# Designing a minibinder for an invasion associated locus B family protein

The target is an invasion associated locus B family protein.

Target sequence: MIPFPHSSLIAALFAIGMLAAQSAGASSFPGGASSLVETYDDWGVVCQIQNNAPACVIRQVQTNNQTNQVVLTVEIGKAADGKFQGVLLLPLGLALAQGAQLKIDDNSIGAPLAFSTCVPQGCLVPLVLEADTITKLRAGKALNVTVSAANPAKPVTFAVSLKGFSGALNRVAELTKSS

Starting binder sequence: MRIELVVGDLVLILAKNPDKDDDDLYIFIFLKDHPEDYVIGDHGKEDDMVAKVWSMTKEDVQDLYNKALAEKKANQ

All structures and outcomes here are computed predictions, with no binding measured in the lab.

## Along the binder's first strand

What happens when the binder takes Ile3 to Val, Leu5 to Lys and Phe30 to Met? Leu5 nestles against the target's Pro30, Ala33 and Leu36, Ile3 grazes target residues 36 to 38, and Phe30 has no steady contact.

Prediction: Computed binding drops sharply, and the model cannot place the binder reliably. A charged lysine on that nonpolar patch is the likeliest cause.

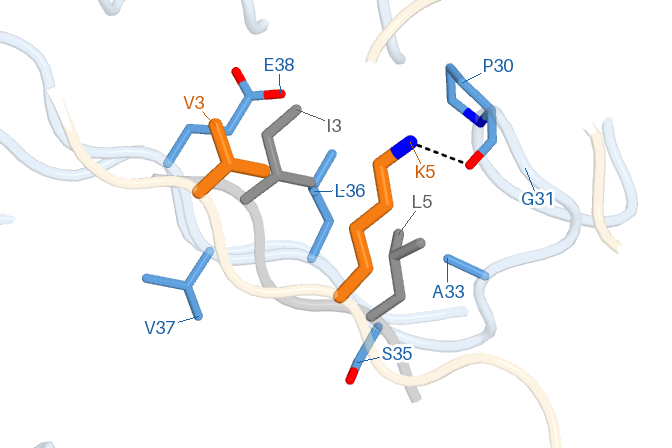
Leu5 to Lys and Ile3 to Val near target Pro30, Ala33 and Leu36, with old side chains gray, new ones orange and target residues blue. The close-ups each come from a single predicted structure, whose polar contacts are dashed; the text goes by what most predictions agree on, which may be fewer bonds.

What about Leu5 to Ser, facing the same patch, with Val11 to Met, which has no lasting target contact?

Prediction: The design ranks far lower, again without a dependable pose. Serine is probably too small and polar to cover the patch, although this trial does not isolate it.

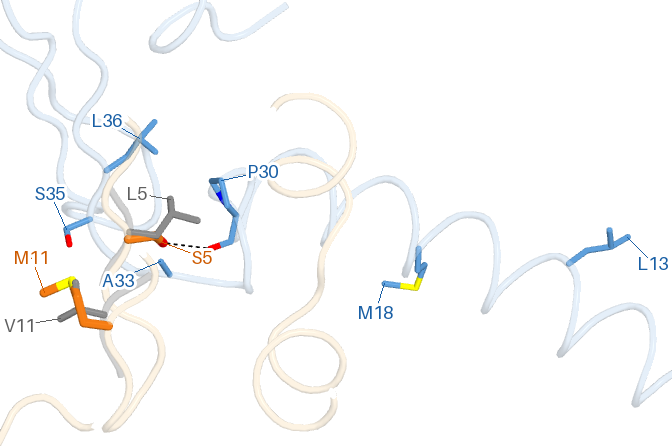
Leu5 to Ser and Val11 to Met, with target Pro30, Ala33 and Leu36.

How does the binder fare with Glu4 to Ile, Phe30 to Tyr and Pro35 to Phe? Only Glu4 touches the target, resting against Val37 and hydrogen bonding to it backbone to backbone.

Prediction: The set is predicted to be deleterious. Ile4 keeps both interactions and the other two positions gain none, so the contacts leave the loss unexplained.

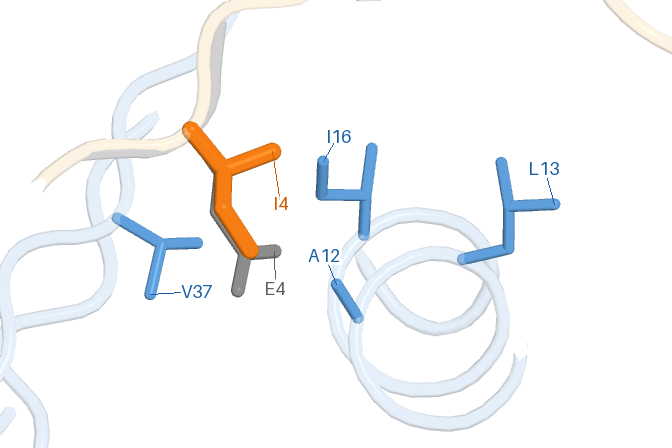
Glu4 to Ile, with target Ile16 and Val37.

What follows from Val6 to Phe and Phe30 to Glu? Phe30 makes no steady contact, while Val6 pairs with the backbone of target Ser34 and Ser35 and leans on Ser35.

Prediction: Computed binding goes down. Phe6 keeps the pairing and reaches target Val37, but loses an additional hydrogen bond to Ser34. As the pose shifts, binder Ile3 gains target Glu38, while binder Glu4 and Trp54 lose their packing against Val37 and Leu36 respectively. The ring may be too bulky, though Glu30 could also contribute.

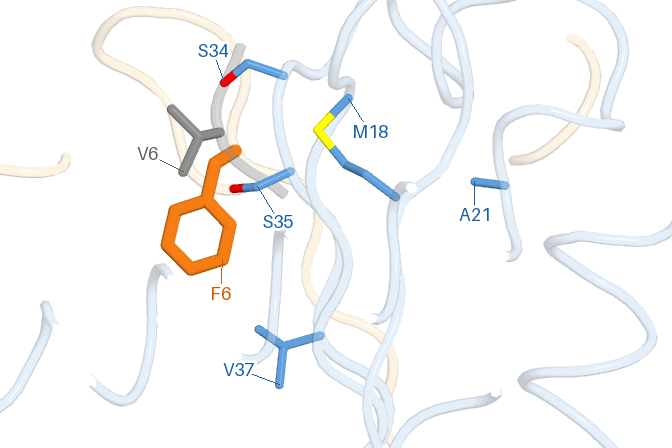
Val6 to Phe, with target Ser34, Ser35 and Val37.

What do Val7 to Tyr and Glu36 to Leu do? Val7 lies against the target's Gly31 and Ala33, and Glu36 is in a binder loop with no regular contact.

Prediction: This pair ranks much lower. Tyr7 retains both neighbors and adds a hydrogen bond to the backbone of target Pro30, while binder Glu4 stops packing against Val37. A large ring may sit poorly against this target loop, but the contacts hardly account for such a fall.

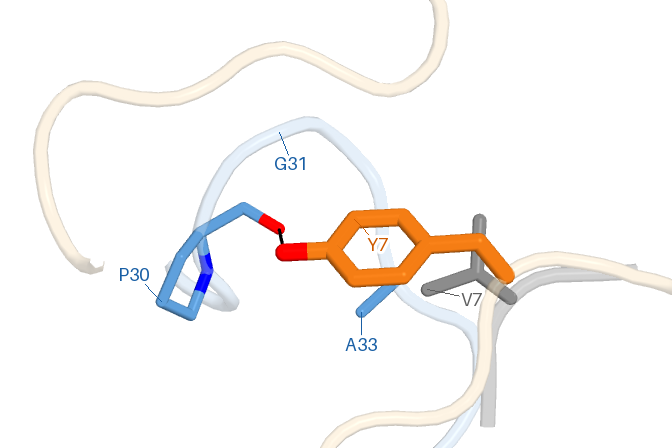
Val7 to Tyr, with target Pro30, Gly31 and Ala33.

What is the effect of Arg2 to Tyr with Glu36 to Gln? Of the two, only Arg2 holds the target, through a backbone hydrogen bond with Thr39.

Prediction: Computed binding stays about level. Tyr2 keeps the bond, which needs no particular side chain. The pose shifts, bringing binder Ile13, Phe28 and Tyr38 against Ile2 and Phe4 at the target's N-terminus, to no evident benefit.

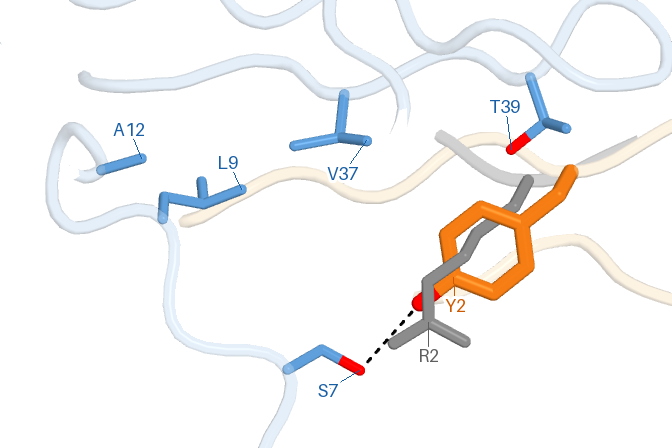
Arg2 to Tyr, with target Val37 and Thr39.

How do Arg2 to Thr, Val7 to Lys and Val11 to Met play out? Arg2 pairs with target Thr39, Val7 covers Gly31 and Ala33, and Val11 has no stable partner.

Prediction: The combination ranks lower. In a shifted pose, Thr2 adds hydrogen bonds to Thr39, but Lys7 only skims target residues 31 to 33. Losing valine's compact nonpolar fit plausibly outweighs the new bonds.

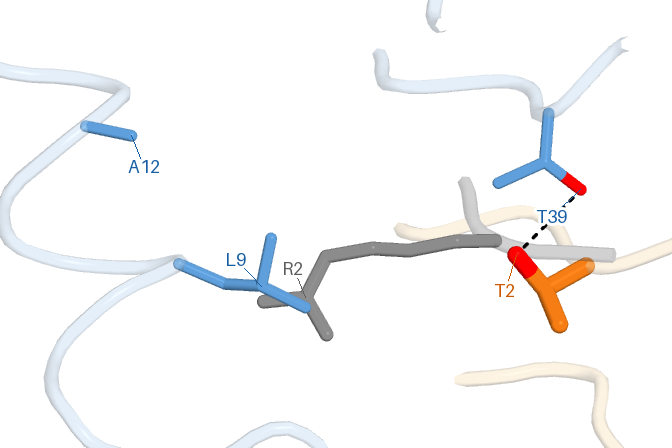
Arg2 to Thr, with target Leu9, Ala12 and Thr39.

## Binder loops, the first helix and the strand beside them

What comes of Asp19 to Glu and Pro35 to Glu, both in binder loops without steady target contacts?

Prediction: The pair is predicted to be neutral. The pose moves, Glu19 and binder Tyr38 meet target Pro3, and Glu35 meets Ile2 and His6, while binder Glu4 loses its packing against Val37. The target's N-terminus may be too mobile to offer much grip.

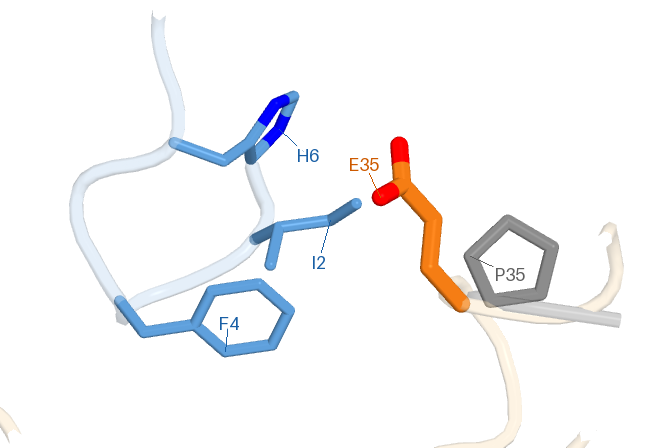
Pro35 to Glu, with the old binder laid onto the new pose, near target Ile2, Phe4 and His6.

Where do Ile3 to Tyr, Phe30 to Tyr and Val53 to Phe lead? Ile3 brushes target residues 36 to 38, Phe30 has no steady contact, and Val53, in the first helix, sits against target Pro30.

Prediction: Computed binding falls steeply, and no trustworthy pose emerges. Aromatic rings at binder positions 3 and 53 could crowd the interface or the binder's own core, but their effects cannot be separated.

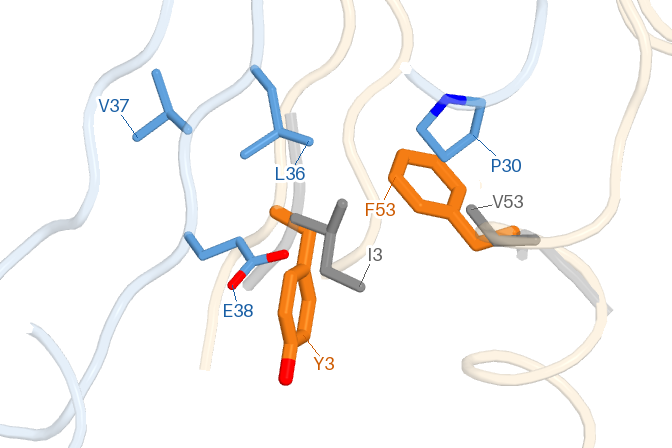
Ile3 to Tyr and Val53 to Phe, with target Pro30, Leu36, Val37 and Glu38.

What if the binder carries Arg2 to Val, Leu5 to Thr and Asp19 to Tyr? Arg2 pairs with target Thr39, Leu5 spans Pro30, Ala33 and Leu36, and Asp19 has no regular partner.

Prediction: The set is predicted to be strongly deleterious. Val2 keeps its pairing and adds packing against Thr39, but Thr5 no longer reaches Pro30. In the shifted pose, binder Val6 loses its hydrogen bonds to Ser34 and Glu4 its packing against Val37. Every polar replacement of Leu5 has come with a large drop, suggesting that leucine anchors the strand.

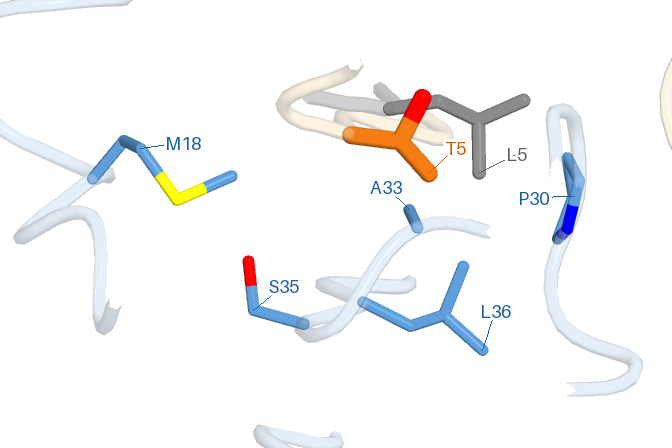
Leu5 to Thr, with target Pro30, Ala33 and Leu36.

How does the design respond to Phe30 to Lys and Val53 to Thr? Only Val53 has a steady partner, the target's Pro30.

Prediction: It ranks lower. Thr53 makes only glancing contact with that proline. The pose shifts, with binder Ile13 and Tyr38 finding target Phe4 and Ile3 finding Glu38, while binder Glu4 loses its packing against Val37. A hydroxyl probably suits the proline ring less than a methyl does, and Lys30 might also unsettle the binder's fold.

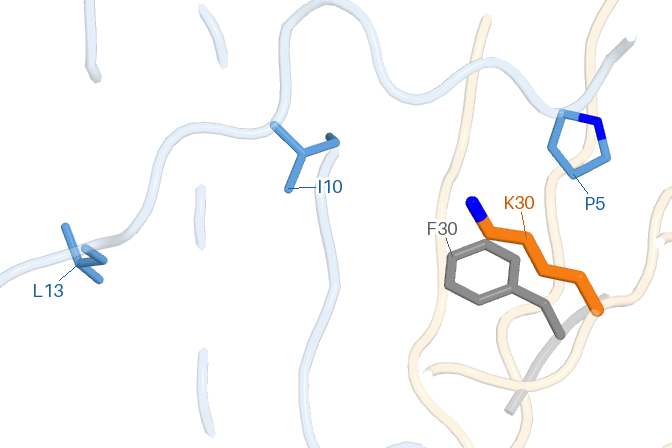
Phe30 to Lys, with target Pro5, Ile10 and Leu13.

What results from Glu4 to Gln, Phe30 to Met and Tyr38 to Val? Glu4 pairs with and rests against target Val37, and the other two lack steady contacts.

Prediction: Computed binding goes up, and this design becomes the parent sequence. The pose shifts, and Gln4 keeps the backbone bond while its side chain moves to target Ile16. Val38 grazes target Pro3, binder Ile13 meets Leu9, and binder Met1 gains Val37 and a hydrogen bond to Thr39. An uncharged glutamine may suit these nonpolar surroundings, but Ile4 appeared in a lower-ranked design, so no single replacement can take the credit.

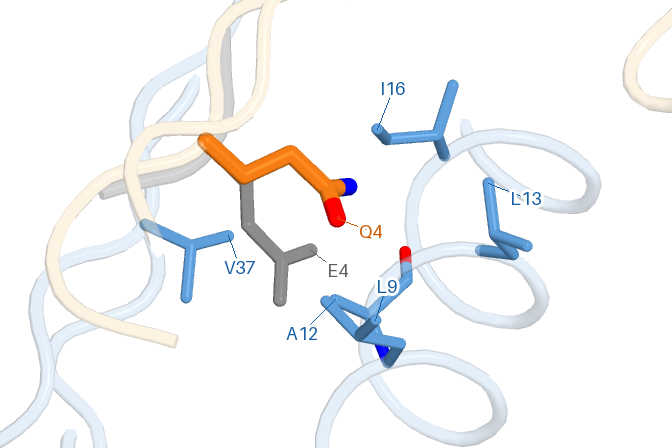
Glu4 to Gln, with target Leu13, Ile16 and Val37.

## The helices and the start of the first strand

How does the new parent sequence take Arg2 to His and Lys58 to Ser? Arg2 pairs with target Thr39, and Lys58, in the second helix, now only brushes Gly31 and Gly32.

Prediction: The ranking is essentially unchanged. His2 keeps its pairing and Ser58 forms a backbone hydrogen bond with Gly31. Both work through the main chain, which may explain the tolerance.

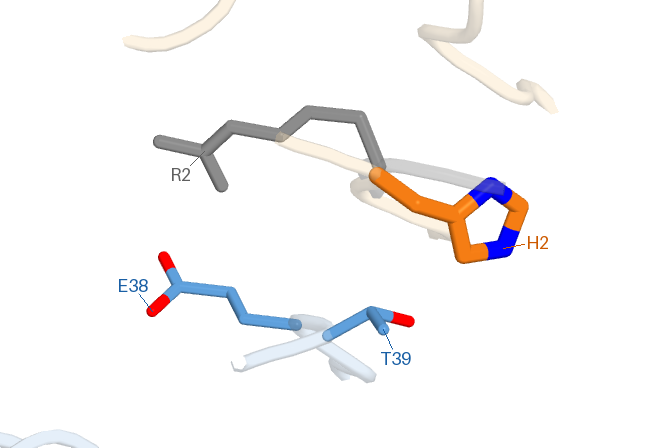
Arg2 to His, with target Glu38 and Thr39.

What about Trp54 to Arg and Ala70 to Lys? Trp54 lies against the target's Pro30, Leu36 and Leu175 and hydrogen bonds to Glu38, whereas Ala70 has no lasting contact.

Prediction: The pair is predicted to be beneficial and is carried into the parent sequence. Arg54 gives up both leucines but keeps Pro30, forms a salt bridge with Glu38 and hydrogen bonds to target Tyr40. It also lies against target Arg171, a like charge. Binder Met1 moves from Val37 and Thr39 to Tyr40, and Arg2 engages Thr39 more fully. The salt bridge and hydrogen bond likely outweigh the repulsion, although Lys70 could help indirectly.

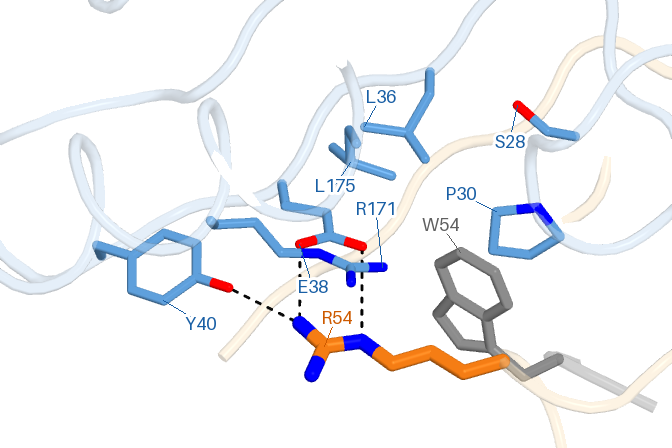
Trp54 to Arg, with target Pro30, Glu38, Tyr40 and Arg171.

What do Ile3 to Ser, Gln4 to Phe and Met56 to Ser bring? Ile3 now rests against target Glu38, while Gln4 and Met56 make backbone hydrogen bonds with Val37 and Gly31 respectively.

Prediction: Computed binding goes down. Both backbone bonds survive, Phe4 reaches target Leu13 and Ser56 adds a bond to Gly31, but Ser3 scarcely meets Glu38. Binder Met1 swings back from Tyr40, and Arg2 loses its packing against Thr39. Losing isoleucine's bulk may loosen this end of the strand.

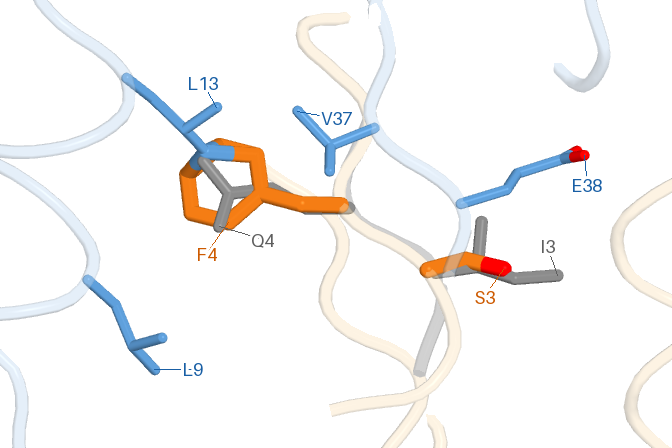
Gln4 to Phe and Ile3 to Ser, with the old binder laid onto the new pose, near target Leu13, Val37 and Glu38.

## The whole interface

The best design carries Glu4 to Gln, Phe30 to Met, Tyr38 to Val, Trp54 to Arg and Ala70 to Lys. It ranks far higher than the start, with a confidently predicted interface.

Final binder sequence: MRIQLVVGDLVLILAKNPDKDDDDLYIFIMLKDHPEDVVIGDHGKEDDMVAKVRSMTKEDVQDLYNKALKEKKANQ

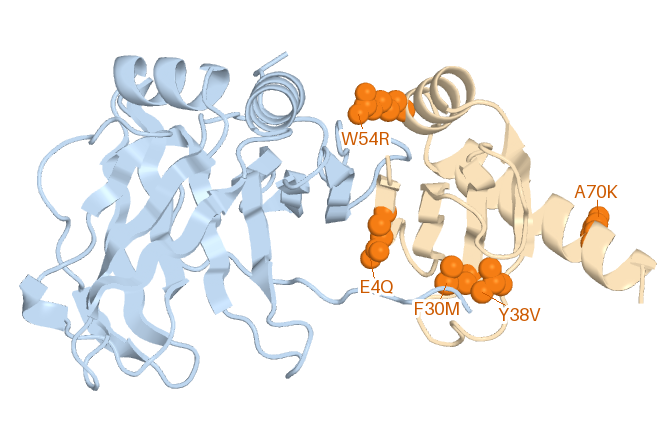
The final complex, with the target pale blue, the binder pale orange and side chains that differ from the start as orange spheres.

The predictions favor a binder strand whose residues 2, 4 and 6 pair with the target's backbone from Ser34 to Thr39, while residues 56 and 58 hold target Gly31 through their main chain. Since replacements always came in groups, the side-chain preferences are inferences.

The clearest is for leucine at binder position 5, over target Pro30, Ala33 and Leu36. The predictions also favor isoleucine at 3, glutamine at 4, compact valines at 6, 7 and 53, and arginine at 54 to reach target Glu38 and Tyr40. Binder position 2 appears tolerant.

They argue against polar side chains at binder positions 3, 5, 7 and 53, aromatic rings at 3, 4, 6, 7 and 53, and counting on extra contacts with the target's N-terminus alone to improve a design.